# An antibody interface on a DUF1492 protein

The target is a DUF1492 domain-containing protein from Lachnoanaerobaculum, and the sequence used may be just one domain of it. The site is almost entirely helical, mixing hydrophobic, polar and charged side chains.

Target sequence: MNSAKAELMEVRRLCLKIYQLTREKEALLGITKKTSSNERVQTSAGNGGIEAVVVERERIQKNIDKTVSLYMNKRQQIIDRIHRTDKEAYIQVLYKRYIEGKKYEEMKREMHYEVSYLKKLHGKALNAYTNVMDKE

The binder is an antibody Fv, with each chain numbered sequentially rather than by an antibody scheme.

Starting heavy and light chains: VH: QVQLVQSGSELKKPGASVKVSCKASGYTSTDDYIHWVRQAPGQGLEWMGWIYIGTGYPTYADDFKGRFVFSLDTSVSTAYLQISSLKAEDTAVYYCARGKNNPNLLAYWGQGTLVTVSS VL: DIVMTQSPLSLPVTPGEPASISCKSSQSLGQGFIPLQYLAWYLQKPGQSPQLLIYWASRRYSGVPDRFSGSGSGTDFTLKISRVEAEDVGVYYCKQFLYLPAFGQGTKLEIK

Predicted structure:
């Protein structure tokens, strides 16, 4: 895998991790709301079970916060490197592809280029990004 | 608890140059950014760009490409903003700013440096 | 290229009353399926440097009183002060940080 593409894809991996952790936290919140609102859900733990759910939610929240911090630092580094490619066409392609997460068909509609040209432009932009990384 | 201390006010004539300094003290990291923000008298905040401390590579907002140059001297933990060919419309307070745990959430600000350009 | 538009630009408020400031972006500040909005609010008190108030559209920065709250998503964002105090006087700026940062033009909050 191209090292520039691998780095650019890392921000998307962190996005997915944040999403998954958020879903886990919300699933536990749903259990807490159900127990306290109007329905008795039989569990193997009584008051200690509810307290354990609260503690687990706090642990997941700490992991979310840590992952968001890693995500923002990686994203900032990537945005900085994208701008150092210093050609507007490259900057636009890399932003849409890796920061906005858009597929080529969406990019065709927004940038008014054919997909074949976008693929060529994307390759040139990745080479420029690689040169930025190598100069560091 | 980073502190950013900027150089004092400057009074300049059109066509001159100025160099504003921003010295970081306290806890600092090289994997971070210094942002520059302009505020003309009675006007709002304008983001001018950033400089990455690790490489010294600047990125400028479109309106600040040209006469505005960001630089670093890491040996003294100081960032610089240099403005050449000064114009009257460059009269403004210039801030440096930095994130704490997120490089775009500007938690630390210098006190500002007033640059006045008049005949 | 994201334009940030605030309203109102001037907001006179009676002490103890609520205040509400609108910020609209020229394009969405959300990204994919992540529940994050790339918007922050800053306050510049008279004669002072700006200070961070709100980030991720709704999360208060450390030390910010709970009378300040942020909300919104996509292109429409709001900062609310539940009960304005004399120390809240200043200019409030929204800022997007989805791309290269950009500030709104500011909202000056004044005591009537």
């Amino acid at each position: 895998m191209n090292s520039a593409k691998a780095e650019l894809m890392e921000v998307r991996r962190l996005c997915l991790k944040i999403y998954q952790l958020t879903r886990e936290k919300e699933a536990l919140l749903g259990i807490t709301k159900k127990t306290s609102s109007n329905e008795r859900v039989q569990t193997s733990a009584g008051n200690g079970g509810i307290e354990a759910v609260v503690v687990e939610r706090e642990r997941i929240q700490k992991n979310i916060d840590k992952t968001v911090s890693l995500y923002m630092n990686k994203r900032q580094q990537i945005i900085d490197r994208i701008h150092r490619t210093d050609k507007e066409a490259y900057i636009q392609v890399l932003y849409k592809r890796y920061i906005e997460g858009k597929k080529y068909e969406e990019m065709k509609r927004e940038m008014h280029y054919e997909v074949s040209y976008l693929k060529k432009l994307h390759g040139k932009a990745l080479n420029a990004y690689t040169n930025v990384m190598d100069k560091e | 608890q980073v502190q950013l201390v900027q150089s004092g006010s400057e009074l300049k004539k059109p066509g001159a140059s100025v160099k504003v300094s921003c010295k970081a003290s306290g806890y600092t990291s090289t994997d971070d950014y210094i942002h520059w923000v302009r505020q003309a008298p009675g006007q709002g905040l304008e983001w001018m760009g950033w400089i990455y401390i690790g490489t010294g590579y600047p990125t400028y907002a479109d309106d600040f490409k040209g006469r505005f140059v960001f630089s670093l001297d890491t040996s003294v933990s100081t960032a610089y903003l240099q403005i050449s060919s000064l114009k009257a419309e460059d009269t403004a307070v210039y801030y440096c700013a930095r994130g704490k745990n997120n490089p775009n959430l500007l938690a630390y600000w210098g006190q500002g440096t007033l640059v006045t350009v008049s005949s | 290229d994201i334009v940030m538009t605030q309203s109102p630009l001037s907001l006179p408020v009676t002490p103890g009353e609520p205040a509400s400031i609108s910020c609209k972006s020229s394009q969405s500040l959300g990204q994919g399926f992540i529940p994050l909005q790339y918007l922050a609010w800053y306050l510049q008190k008279p004669g002072q440097s700006p200070q961070l108030l709100i980030y991720w559209a709704s999360r208060r920065y450390s030390g910010v009183p709970d009378r300040f709250s942020g909300s919104g998503s996509g292109t429409d964002f709001t900062l609310k002060i539940s009960r304005v105090e004399a120390e809240d006087v200043g200019v409030y700026y929204c800022k997007q940080f989805l791309y290269l940062p950009a500030f709104g033009q500011g909202t000056k909050l004044e005591i009537k």

At the start, the light chain's binding loops (CDRs) cover target C15, Y19, Y71, M72 and R75 and reach out to D65 and E100. The heavy chain gathers around target Q76 and D80. All structures and outcomes here are computed predictions, and none is confirmed by experiment. Each design adds mutations to the running best and is compared with it.

## The light chain around target Y19 and R75

Light Y38R, in CDR-L1, underperforms in silico by a wide margin. The tyrosine lies against target Y71, M72 and R75 and hydrogen-bonds to Y71. With arginine, no reliable binding arrangement emerges. Losing the ring and placing a positive charge near target R75 are both plausible causes.

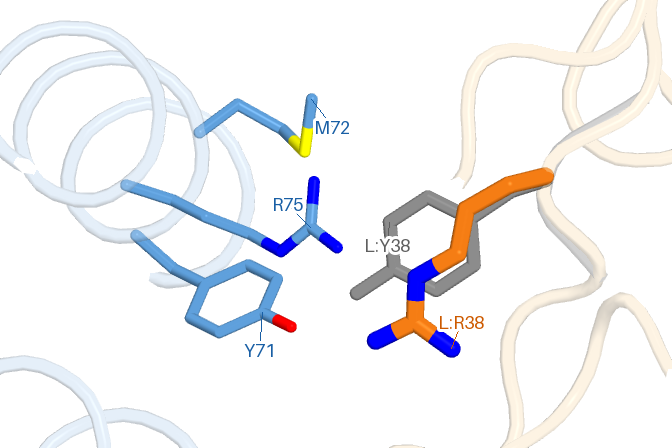
Light Y38R, overlaid on the earlier design's pose beside target Y71, M72 and R75, with the old side chain gray, the new one orange and target residues blue. These views use one predicted model apiece and draw its polar contacts as dashes; some don't hold up in repeat predictions, and the text doesn't count them.

Light F33W, also in CDR-L1, makes little difference. Phenylalanine touches target C15, L16 and Y19, while tryptophan keeps L16 and Y19, and light L36 picks up target V68. A larger ring seems to add nothing here, and the running best stands.

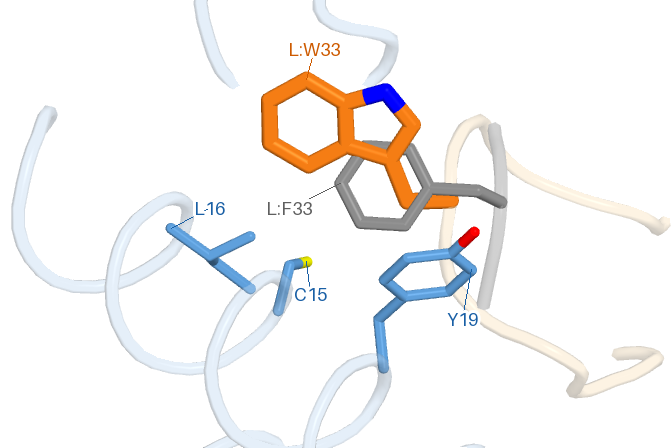
Light F33W with target C15, L16 and Y19.

In CDR-L3, light L98T underperforms. Both residues hydrogen-bond to target R75 through the backbone, but light R59 loses its salt bridge to target D65 and light F97 leaves target M72. The smaller, more polar side chain may support the loop less well, with effects on other contacts.

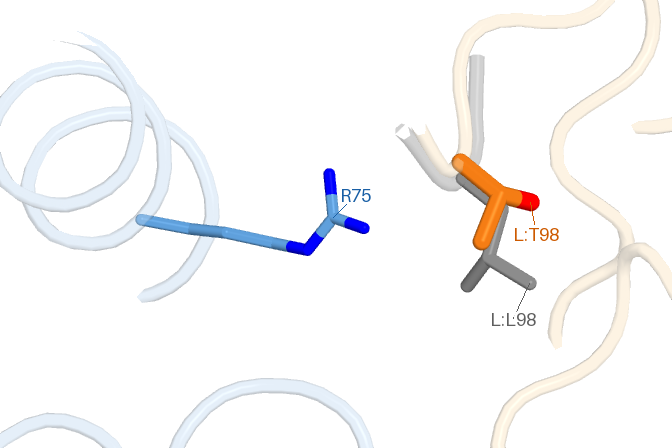
Light L98T with target R75.

Light Y38F outperforms the starting design in silico and becomes the running best. Removing the hydroxyl gives up the hydrogen bond to target Y71, yet the ring still rests on Y71, M72 and R75, and light L36 gains target V68. The ring appears to be what counts. A hydrogen bond can be worth little when forming it means stripping water from a polar group.

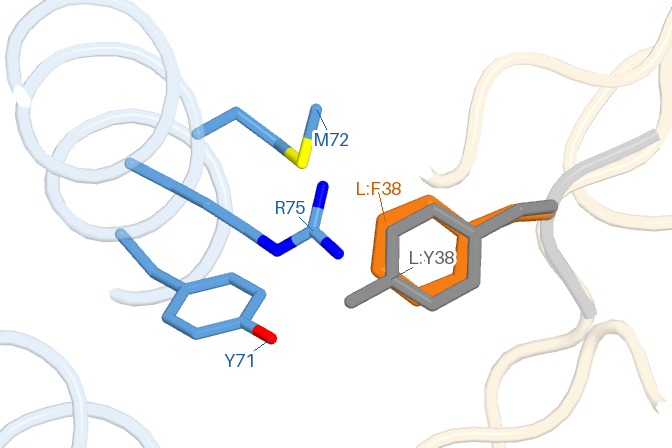
Light Y38F with target Y71, M72 and R75.

## Heavy and light loops from target Y19 to E100

Heavy Y33F in CDR-H1, together with heavy N104D in CDR-H3, underperforms. The ring at 33 keeps target Q76 and D80 and adds Q77, the aspartate retains the hydrogen bond to Q76, and heavy P103 gains target N73. These contacts do not explain the decline, and neither mutation can be blamed alone.

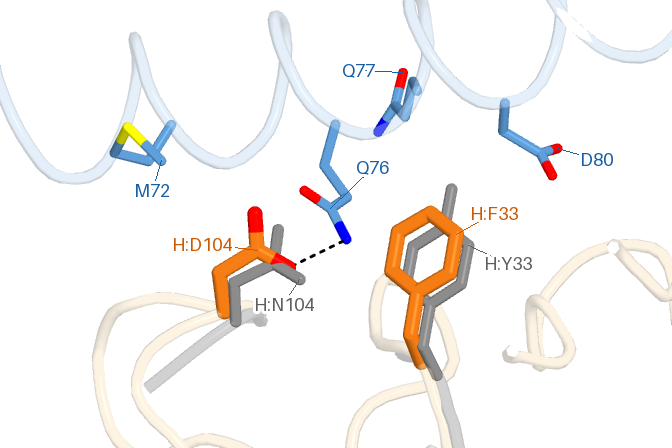
Heavy Y33F and N104D with target M72, Q76, Q77 and D80.

Light F33Q comes out level with the running best and is not kept. By now the phenylalanine rests only on target Y19, and glutamine does the same. This position apparently does not need an aromatic ring.

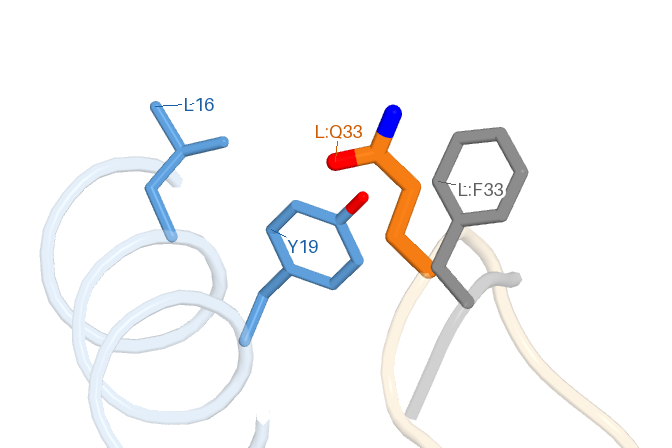
Light F33Q with target L16 and Y19.

Combining heavy N102H and N104S in CDR-H3 with the reversion light F38Y gives a design that underperforms severely. Beforehand, heavy N102 touches target M72, heavy N104 hydrogen-bonds to Q76, and light F38 covers Y71, M72 and R75. Afterwards, the complex cannot be placed with confidence. The starting design tolerates tyrosine at light 38, so suspicion falls on the heavy mutations or the combination.

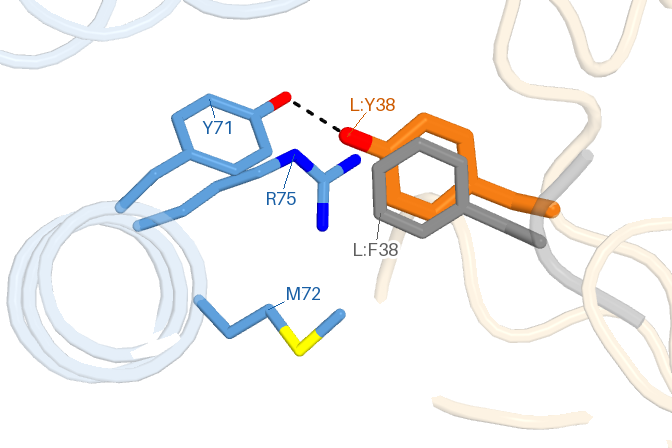
Light F38Y with target Y71, M72 and R75.

With light Y99R in CDR-L3, the prediction is essentially unchanged. Tyrosine contacts target Y95, I99 and E100 and hydrogen-bonds to E100. Arginine keeps Y95, loses I99 and forms a salt bridge with E100. One polar partner seems to serve as well as the other, and tyrosine stays.

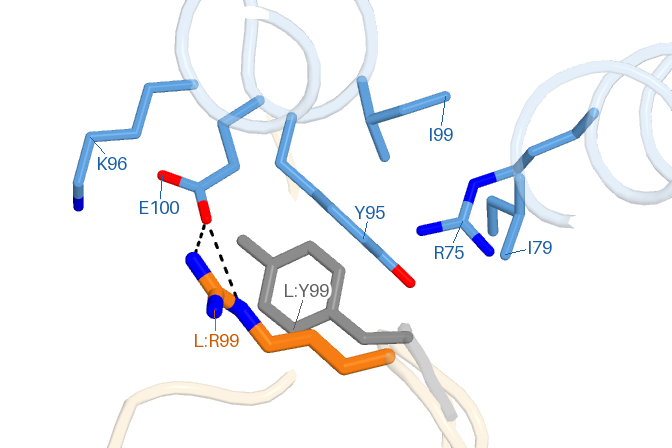
Light Y99R with target R75, I79, Y95, K96, I99 and E100.

Heavy Y33R, heavy T59N (CDR-H2) and light L100E (CDR-L3) together underperform badly. Arginine keeps target Q76 and hydrogen-bonds to N73, but leaves D80. Heavy 59 loses the hydrogen bond it has to D80 in the running best, and light 100 loses target H83.

The binder also shifts. Heavy W50 loses target I79 and its bond to D80, while heavy P103 moves from Q76 to N73. A new bond from heavy Y52 to D80 evidently does not compensate. Disruption around D80 is a likely cause, though no single mutation is isolated.

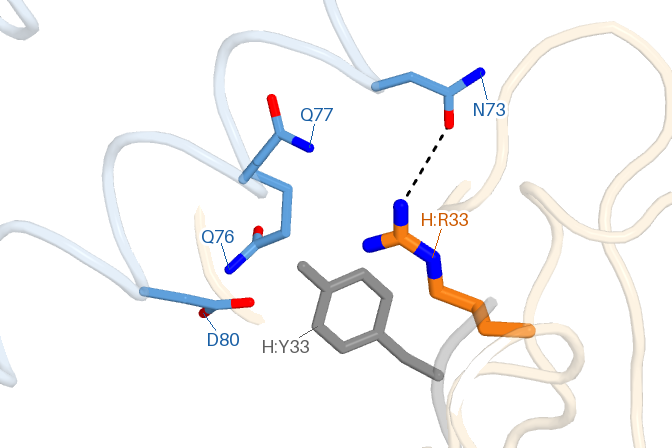
Heavy Y33R with target N73, Q76, Q77 and D80.

## CDR-L1 and CDR-L3 around target Y71

Light I34L, in CDR-L1, performs about the same as the running best and is set aside. Both isomers sit against target C15, I18 and Y71, a hydrophobic patch that seems indifferent to where the side chain branches.

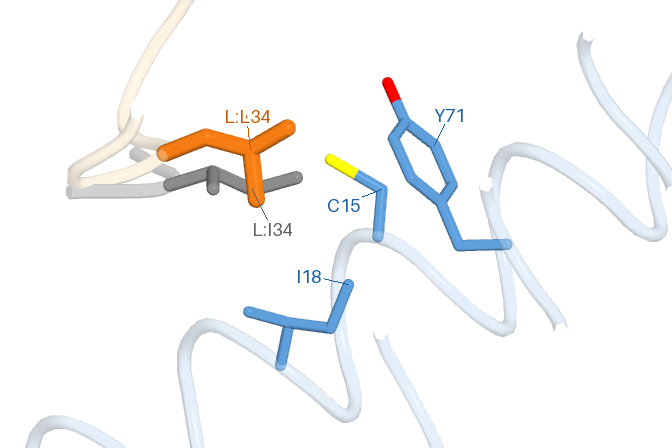
Light I34L with target C15, I18 and Y71.

Light L98I brings no appreciable change, so leucine remains. The backbone hydrogen bond to target R75 persists. Isoleucine branches near the backbone just as threonine does, so threonine's trouble more likely comes from its size or polarity.

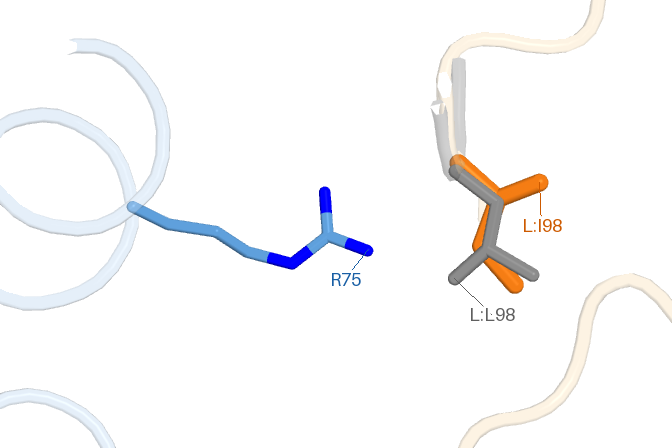
Light L98I with target R75.

The pair light F33G and I34F outperforms in silico, and both mutations join the running best. Position 33 goes from resting on target Y19 to merely grazing C15 and Y19, while the new ring at 34 takes over C15, I18 and Y71. Nearby, light Q31 gains a hydrogen bond to target Y71 and light P35 meets I18. Glycine may let the loop settle while phenylalanine fills the patch more fully, but their contributions cannot be separated.

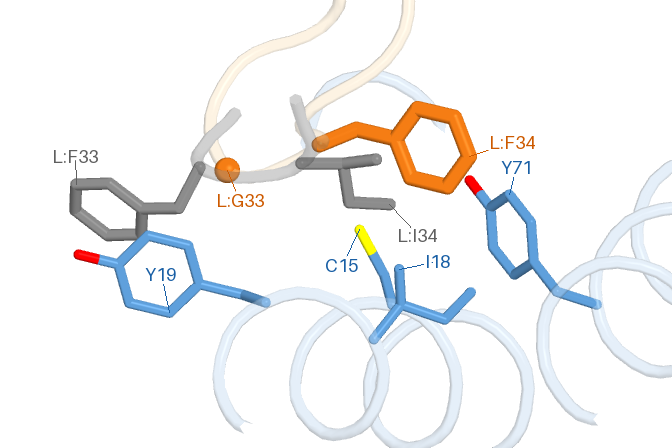
Light I34F and F33G with target C15, I18, Y19 and Y71.

Light G32L with F38M, both in CDR-L1, underperforms. Glycine brushes target E100, whereas leucine finds no stable partner. Methionine keeps the ring's current contacts, target M72 and R75, and light Y99 gains target I99. The contacts say little about the decline, which could reflect the loss of either a flexible glycine or a rigid ring.

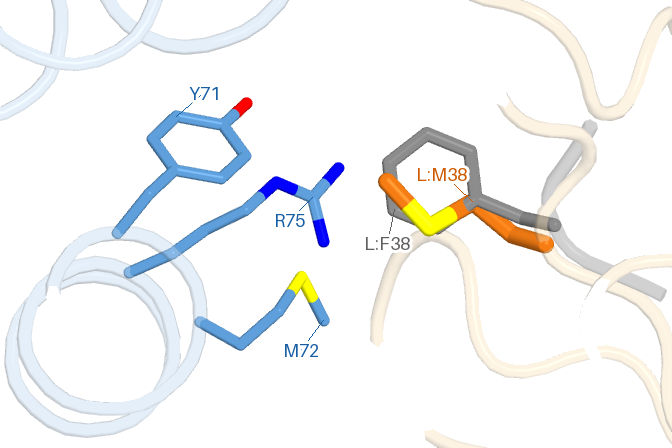
Light F38M with target Y71, M72 and R75.

## The heavy chain at target D80 and the light chain's edges

Heavy Y52N and G54K in CDR-H2, with heavy K100S in CDR-H3, outperform as a set and are carried forward. Tyrosine at 52 only skims target Q77 and D80, whereas asparagine hydrogen-bonds to D80, and heavy Y33 gains a bond to D80 too. Positions 54 and 100 make no lasting target contact before or after. Better pairing of the aspartate with hydrogen-bond donors is an attractive explanation, but indirect effects of the other mutations remain possible.

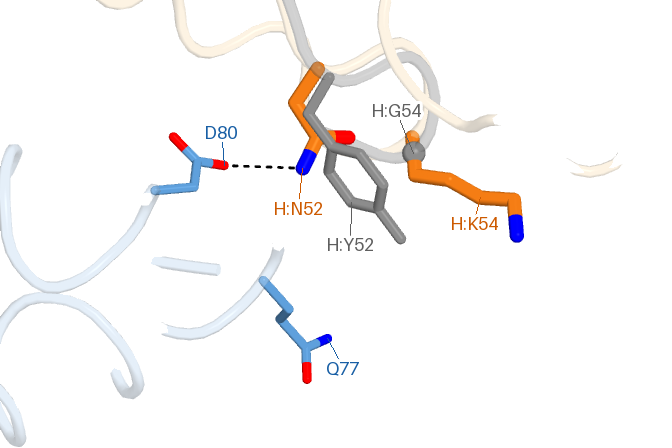
Heavy Y52N and G54K with target Q77 and D80.

Light P35R in CDR-L1 plus light Y99L in CDR-L3 underperforms. Proline lies on target I18 and T22, but arginine holds neither. Leucine keeps target Y95 but loses E100, having no side-chain group to hydrogen-bond with it. Light Q31 also loses a hydrogen bond to target R75, although light F38 regains Y71. Either mutation could account for the drop.

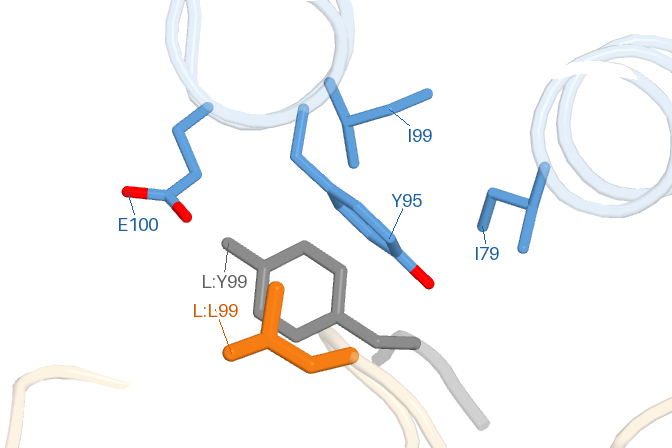
Light Y99L with target I79, Y95, I99 and E100.

## The whole interface

The best design carries light F33G, I34F and Y38F with heavy Y52N, G54K and K100S. It far outperforms the start in silico, and its interface is predicted with confidence.

Final heavy and light chains: VH: QVQLVQSGSELKKPGASVKVSCKASGYTSTDDYIHWVRQAPGQGLEWMGWINIKTGYPTYADDFKGRFVFSLDTSVSTAYLQISSLKAEDTAVYYCARGSNNPNLLAYWGQGTLVTVSS VL: DIVMTQSPLSLPVTPGEPASISCKSSQSLGQGGFPLQFLAWYLQKPGQSPQLLIYWASRRYSGVPDRFSGSGSGTDFTLKISRVEAEDVGVYYCKQFLYLPAFGQGTKLEIK

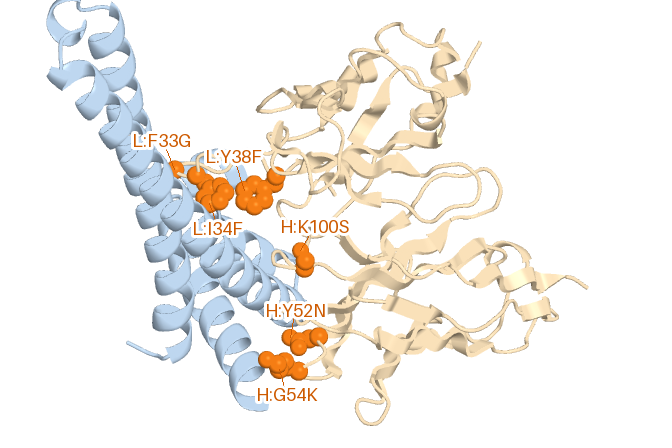
The final complex, with the target pale blue, the binder pale orange and side chains that differ from the start as orange spheres.

## What this target wants from a binder

The predictions favor hydrophobic cover for target C15, I18, V68, Y71 and M72. Phenylalanine at light 38 has the clearest support. Phenylalanine at light 34 is favored alongside glycine at 33, a position that otherwise tolerates varied side chains. Light P35, L36, W56 and F97 complete this surface, while light 98 suits leucine or isoleucine, its backbone bonding to target R75.

The polar part of the site appears to want matched partners. Heavy Y33, W50, N52 and T59 hydrogen-bond to target D80, and heavy N104 to Q76. Light Q31 engages target Y71 and R75, light R59 pairs with D65, and tyrosine or arginine at light 99 serves E100.

The predictions argue against arginine at light 38 and threonine at light 98. With less certainty, since these mutations come in groups, they also discourage replacing heavy N102 and N104, stripping partners from target D80 or E100, and exchanging light G32 or P35 for bulkier residues.